Interviewer: The site includes a histidine, the kind of residue HPt domains use to relay phosphoryl groups. Our target is an HPt domain-containing protein from Eubacteriales: MVDFHKLRELGFDSENAKERFLGSEEFYFSCMKIYIRANDIAKLTELCRACDWENALECVHTMKGSTGNLALYGLYSHYSAMTDLFRSGEPLKAASLLPEAQEMEEKMRSAAGFYSAPEDV

The starting nanobody, numbered sequentially along its chain, is: QVQLQESGGGLVQPGGSLRLSCAASGLSDDILQESWYRQAPGKERELVATTLSALGATQYADSVKGRFTISRDNAKNTVSLQMNSLKPEDTAVYYCNLYVYYSGKSYQYWGQGTQVTVSS

Modelled complex:
């Protein structure tokens, strides 16, 4: 089940999302599934471990756009900050924000009902 | 500051086609969503089509699904609506709409509209 209280703690703007998604929870969560299945947080994690800063920037910039589409403005703001740090030539500072991003992503997935064992749900 | 200009409306016979375009000026950055709405005389404005380009998702009103296609040209900063198999019921003023996010807020911008008339 979707826990909208926890999503709002992550900066989800339910009124904005309702406006932009035509009041369609079905459409919203189909878009959320696109983001979840892309699993960009795992890609960003591996790129940062490899110190592949150019591709990490591209990845996090995509995540900024996607989370903005989903009205997840806490995540959007976090990825915007990472994007700015990569662009200013401070990749180690940008990467230092990754643990909080991972925590926020896990909270978002839990709140939206996505987890590691989907066959029973 | 942000200006939206629709074009491509007009008079067309049933079964015909039109392509609407919306050009944005004064706006360059974080467009979240682009949409086309329409308003027929005596009716409320209704969504026709929307696109979420970062996610690659589109959605259409049931009444136009399969006949209309929304698309975006990033180089020209335009969004278009290809309208095929037009019906008299599609007669309306069509409006471009953009959602933009910056400085912790989202903003909505509307064009002035373009008339589409489907009549024999």

How do they meet?

Designer: Every structure and outcome here is computed, not measured, and may be mistaken. The site is mostly helical and includes target H61. In the binder's CDR1, D30 pairs with target K64, while L32 rests on target G68 and Y73. CDR2 gathers around target N69 and F27, and CDR3 reaches target E19, R20, Y73 and Y76. Each candidate is compared with the template, the best design so far, and its edits carry forward only if it wins.

Interviewer: Are L to F at position 32, L to E at 55 and Y to I at 101 likely to harm binding?

Designer: Yes, the predicted harm is large, and no reliable pose emerges. Binder L55, in CDR2, normally lies against target S66, N69 and L70. Burying a charge there could be costly, but three edits share the blame.

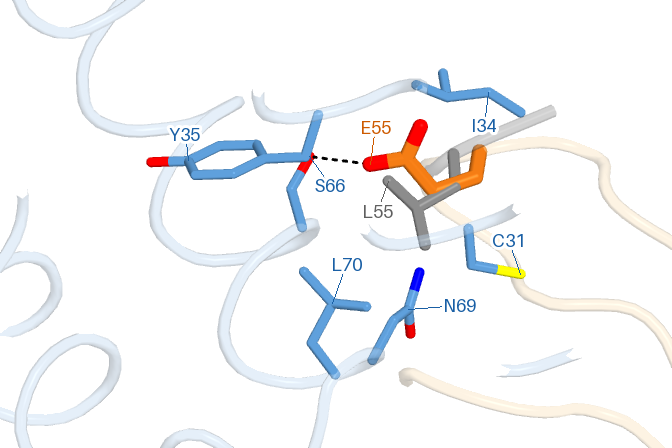
L to E at binder position 55 near target S66, N69 and L70, with the old side chain gray, the new one orange and target residues blue. Here and below, any dashes link polar atoms that lie close in one sampled model; a bond that most other predictions lack is treated as absent in the text.

Interviewer: What is the expected outcome of T to I at position 50 with L to F at 55?

Designer: Binding is likely impaired. In CDR2, I50 reaches target L22, and F55 adds target C31, I34 and Y35. But position 55 loses its backbone hydrogen bond to target N69, so the ring may gain surface by displacing the loop.

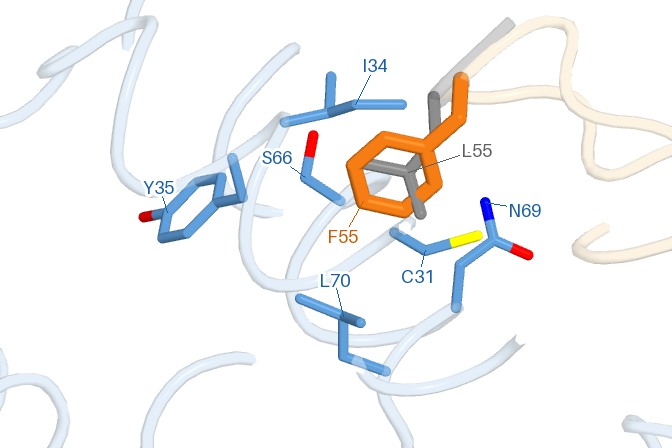
L to F at binder position 55, with target C31, I34, Y35 and N69.

Interviewer: If you tried L to F at position 55 with Y to E at 101, what would you anticipate?

Designer: A steep predicted decline. F55 again gives up that backbone bond. In CDR3, E101 leaves target Y73 and forms a salt bridge with target K64, while binder D30 loses its own. The new pairing may merely replace an existing one.

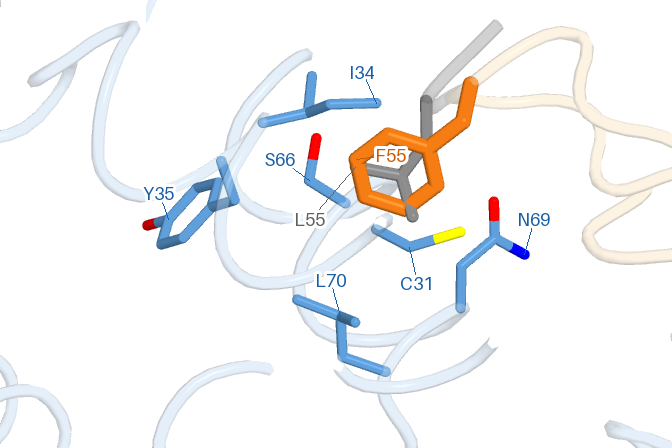
L to F at binder position 55, with target S66, N69 and L70.

Interviewer: Are D to E at position 30 and L to I at 52 likely to be harmful?

Designer: Yes, likely harmful. E30 keeps its bonds to target K64 and Y76, and I52 in CDR2 still touches target F21, F27 and N69. However, binder L32 leaves target Y73, and binder Y99 loses its hydrogen bond to target E19. Even conservative edits can apparently disturb other contacts.

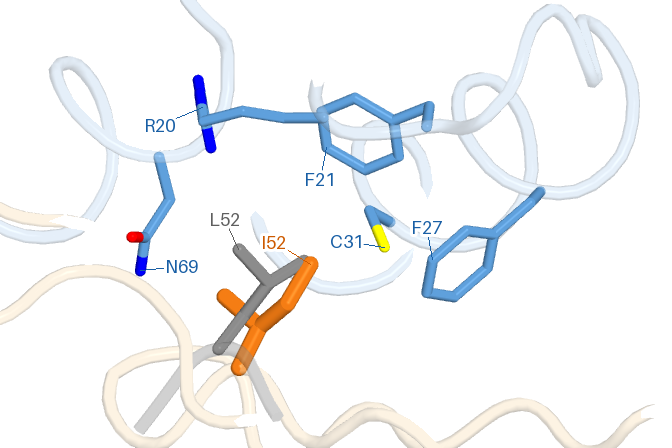
L to I at binder position 52, with target F21, F27 and N69.

Interviewer: How should L to I at position 55 and Y to V at 101 compare with the template?

Designer: Binding is likely comparable, so the template stays. I55 adds target C31, I34 and Y35 while preserving the backbone bond to N69, suggesting that an aliphatic chain of this size fits. V101 retains target Y76 but loses Y73.

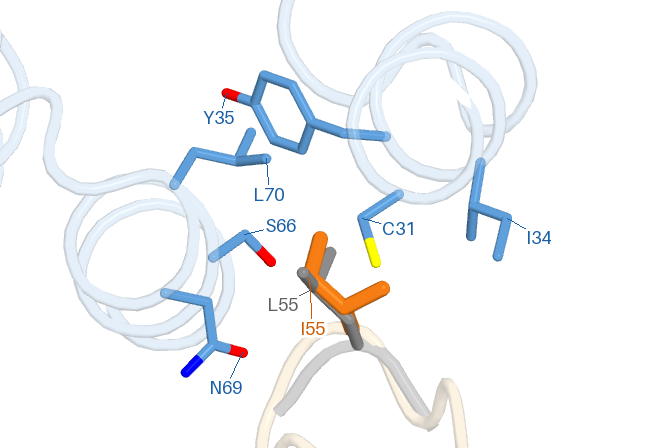
L to I at binder position 55, with target C31, I34, Y35 and N69.

Interviewer: What would you anticipate from L to S at position 32 and Y to I at 101?

Designer: Essentially no predicted change. S32 trades packing on target G68 and Y73 for hydrogen bonds to target R20 and N69, keeping its backbone bond. I101 covers target G68, Y73 and Y76, perhaps compensating for the missing leucine.

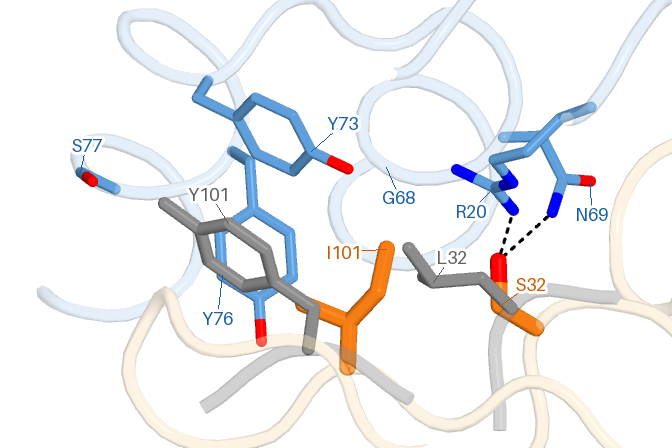
L to S at binder position 32 and Y to I at 101, with target R20, G68, N69, Y73 and Y76.

Interviewer: Are D to Y at position 30, L to G at 55 and Y to D at 101 likely to hurt?

Designer: Yes, severely in the prediction, which yields no trustworthy pose. Together they remove the charge facing target K64, the side chain against target L70 and the ring against target Y73 and Y76. Any of these could matter.

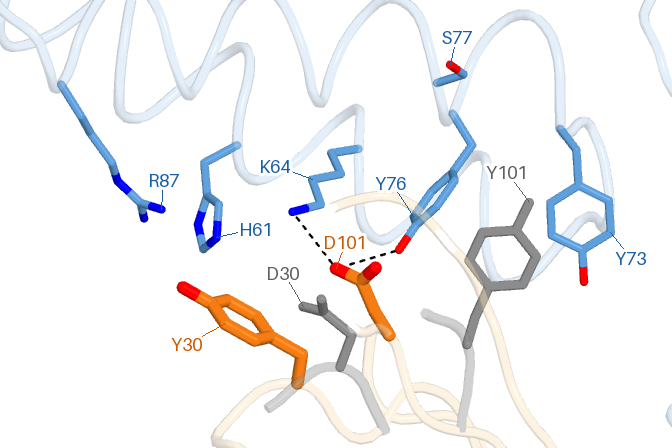
D to Y at binder position 30 and Y to D at 101, with target K64, Y73 and Y76.

Interviewer: Give the expected outcome of A to L at position 54 and L to V at 55.

Designer: Likely weaker binding. L54 still touches target G65, and V55 swaps target L70 for C31, but both CDR2 positions lose their backbone bonds to target N69. A glycine in a helix lets a partner approach closely, so leucine may hold the loop too far away.

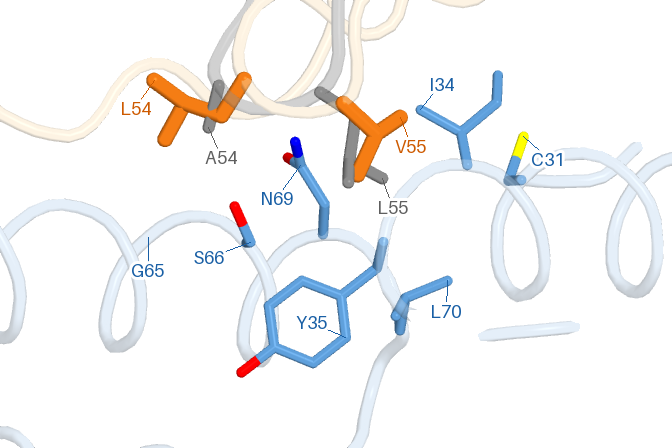
A to L at binder position 54 and L to V at 55, with target G65, N69 and L70.

Interviewer: Suppose you tried L to N at position 55 and T to S at 58?

Designer: I would predict a decline. N55 only grazes the target, losing leucine's packing and backbone bond. Position 58 in CDR2 hardly meets target F27 either way, so a polar residue in the hydrophobic pocket is the likelier cause.

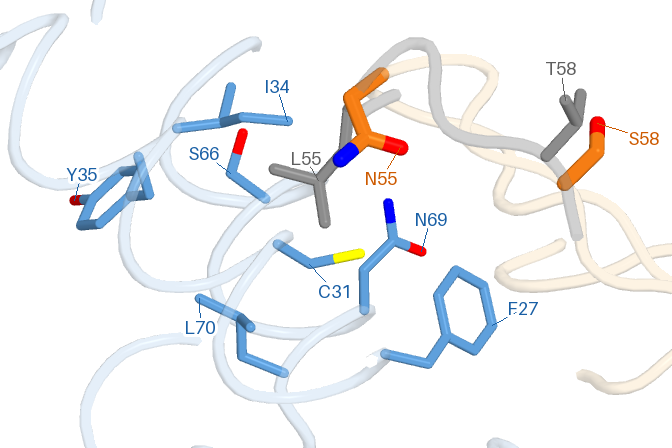
L to N at binder position 55 and T to S at 58, with target F27, I34, N69 and L70.

Interviewer: Are Y to S at position 101 and G to P at 104 likely to be harmful?

Designer: No, likely beneficial, and this becomes the template. The contacts don't explain why. S101 gives up the ring's packing on target Y73 and Y76, while binder D30 trades target K64 for a hydrogen bond to H61. Position 104 makes no lasting contact before or after, though proline might stiffen CDR3.

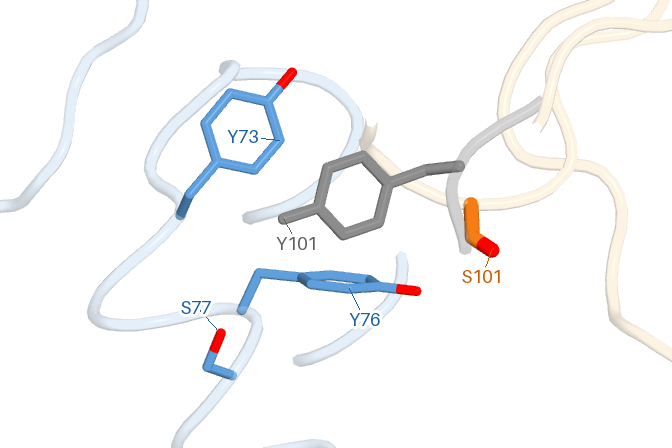
Y to S at binder position 101, with target Y73, Y76 and S77.

Interviewer: What is expected from T to K at position 50, L to I at 52 and Y to I at 102?

Designer: Binding is likely much impaired, with no dependable pose. Binder T50 and the CDR3 residue Y102 were marginal contacts, whereas L52 sat against target F21, C31 and N69. Lysine near target R20 might be repelled, or isoleucine might fit poorly.

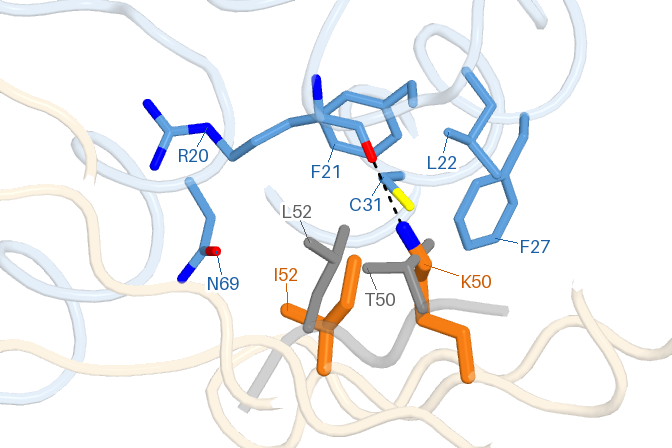
T to K at binder position 50 and L to I at 52, with target R20, F21, C31 and N69.

Interviewer: If you tried L to D at position 55 and T to V at 58, what would follow?

Designer: A large predicted decline, without a convincing pose. Binder T58 is peripheral, but L55 in this template nestles among target C31, Y35, S66, N69 and L70. Aspartate would probably shed water there without finding a countercharge.

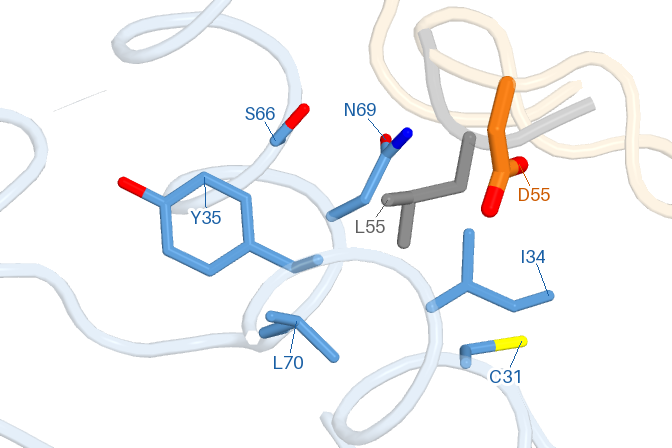
L to D at binder position 55, with target C31, Y35 and L70.

Interviewer: Are L to I at position 32, A to S at 54 and S to Y at 101 likely to be harmful?

Designer: No, they are predicted to help, giving a new template with a shifted pose. I32 leaves target G65 for R20 and Y73, keeping G68 and the backbone bond to N69. S54 preserves alanine's contacts, and Y101 regains target Y73 and Y76. Binder D29 gains a hydrogen bond to target H61 and a salt bridge to R87. No single edit can claim the credit.

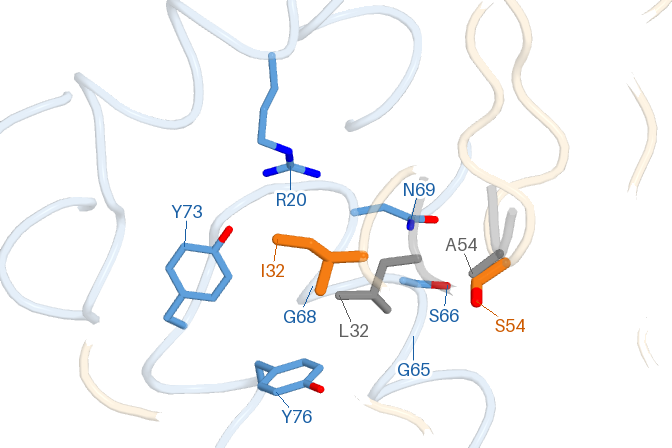
L to I at binder position 32 and A to S at 54, with target R20, G65, G68, N69 and Y73.

Interviewer: Report the expected outcome of D to N at position 30 and Y to R at 99.

Designer: Likely improved, and both carry forward. N30 hydrogen bonds to target K64 and Y76 without the salt bridge. In CDR3, R99 leaves target E19 and lies against N16 and R20, despite sharing R20's charge. Binder framework residue Y37 now hydrogen bonds to E19, and binder A57 and Q59 regain target F27 and L22. Those gains may outweigh the repulsion.

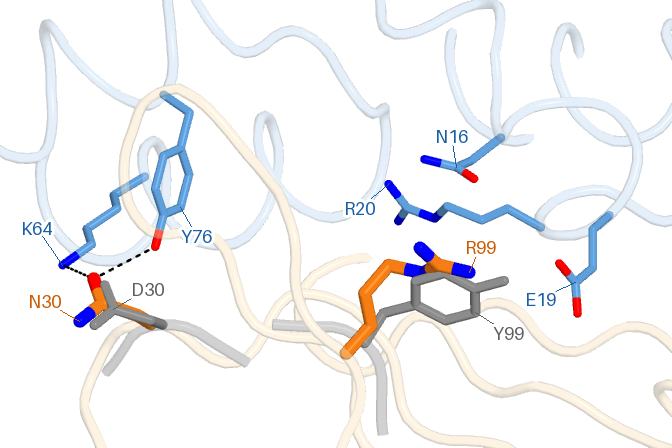
Y to R at binder position 99 and D to N at 30, with target N16, E19, R20, K64 and Y76.

Interviewer: What would you anticipate with S to F at position 54 and L to N at 55?

Designer: A sharp predicted decline, with no credible pose. Phenylalanine probably crowds target G65 and S66, where serine fitted, and asparagine removes leucine's hydrophobic bulk. Both positions also supplied backbone bonds to target N69.

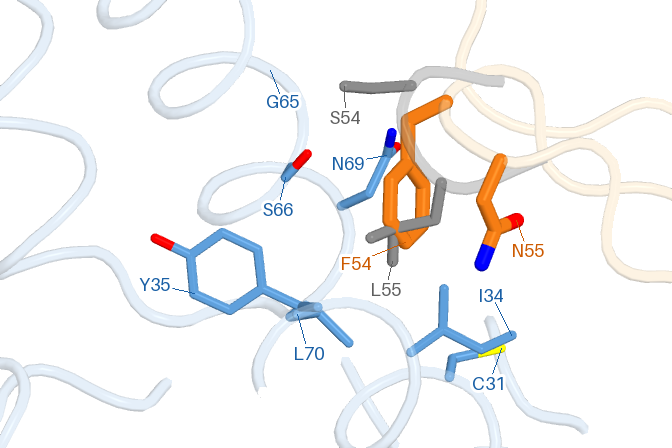
S to F at binder position 54 and L to N at 55, with target G65, S66, N69 and L70.

Interviewer: Are L to K at position 52, S to I at 54 and R to E at 99 likely to hurt?

Designer: Yes, the predicted damage is large, and the pose is uncertain. Glutamate might seem suited to target R20, but the candidate also puts a charge where leucine met target F21 and F27, and a branched side chain against target G65.

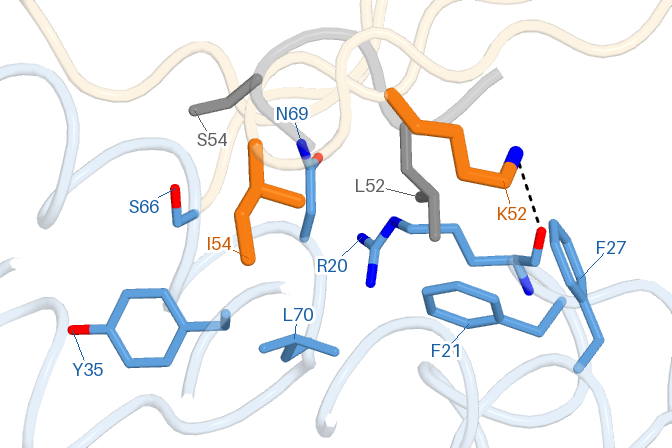
L to K at binder position 52 and S to I at 54, with target F21, F27, S66 and N69.

Interviewer: How should S to T at position 53 and Y to D at 101 fare?

Designer: Binding is likely far weaker. Position 53 in CDR2 just brushes target N69 either way. D101 exchanges aromatic packing for a salt bridge to target R20 and a hydrogen bond to Y73. Meanwhile binder D29 loses its bonds to target K64, and binder I32 its backbone bond to R20. The acid may gain partners at CDR1's expense.

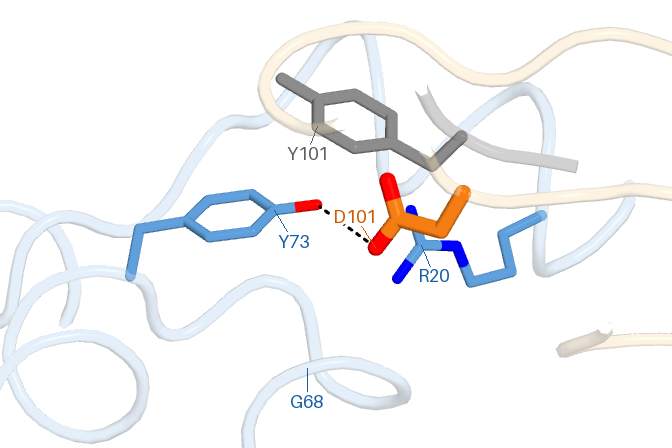
Y to D at binder position 101, with the old binder laid onto the new pose beside target R20, G68 and Y73.

Interviewer: And if you tried T to S at position 50 and S to H at 106?

Designer: Essentially no change is predicted, so neither is kept. Position 50 remains barely in reach of target R20. In CDR3, H106 turns glancing contacts into packing on target N16 and Y73 and a hydrogen bond to Y73. Binder Y37 loses its bond to target E19, possibly offsetting that.

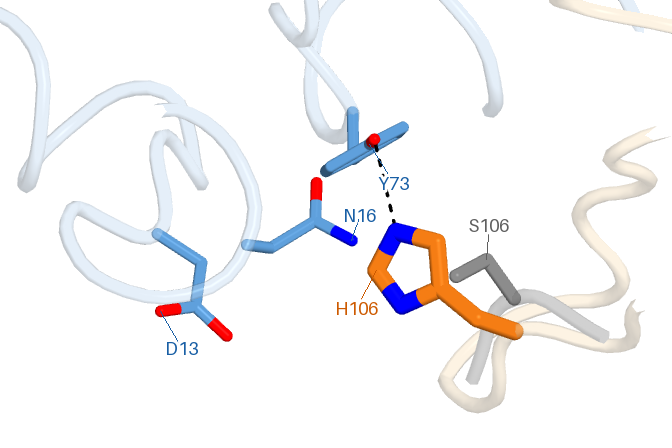
S to H at binder position 106, with target D13, N16 and Y73.

Interviewer: Which design comes out best?

Designer: The template carrying N30, I32, S54, R99 and P104, with Y101 restored. It has a confidently modelled interface and is predicted to bind far better than the start: QVQLQESGGGLVQPGGSLRLSCAASGLSDNIIQESWYRQAPGKERELVATTLSSLGATQYADSVKGRFTISRDNAKNTVSLQMNSLKPEDTAVYYCNLRVYYSPKSYQYWGQGTQVTVSS

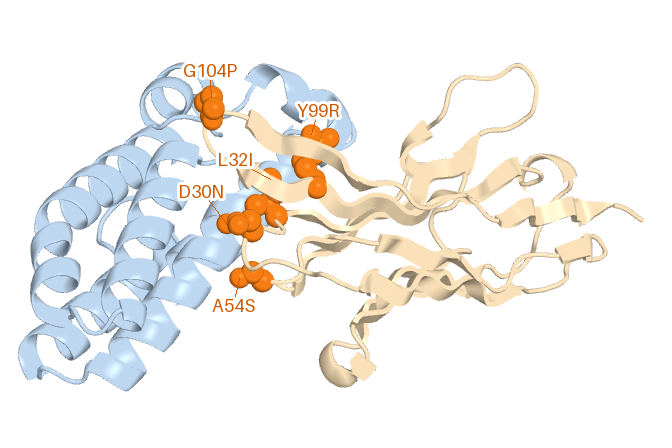
The final complex, with the target pale blue, the binder pale orange and side chains differing from the start as orange spheres.

Interviewer: So what does this target want?

Designer: The predictions favor backbone hydrogen bonds from binder positions 32, 54 and 55 to target N69. Position 54 suits alanine or serine against target G65, position 55 leucine or isoleucine beside target I34, Y35 and L70, and position 52 leucine against target F21 and F27.

Around that core, they favor binder I32 and Y101 against the target's tyrosines, though both positions tolerate alternatives. Polar contacts complete the interface: binder D29 with target H61, K64 and R87, binder N30 with K64 and Y76, binder Q33 with R20, and binder Y37 with E19.

Since these edits came in groups, the warnings are inferences. The predictions argue against bulk at 54, aromatic, polar or undersized residues at 55, charge at 52 and acids at 101. They disfavor new contacts that cost the backbone bonds holding the loops against the target.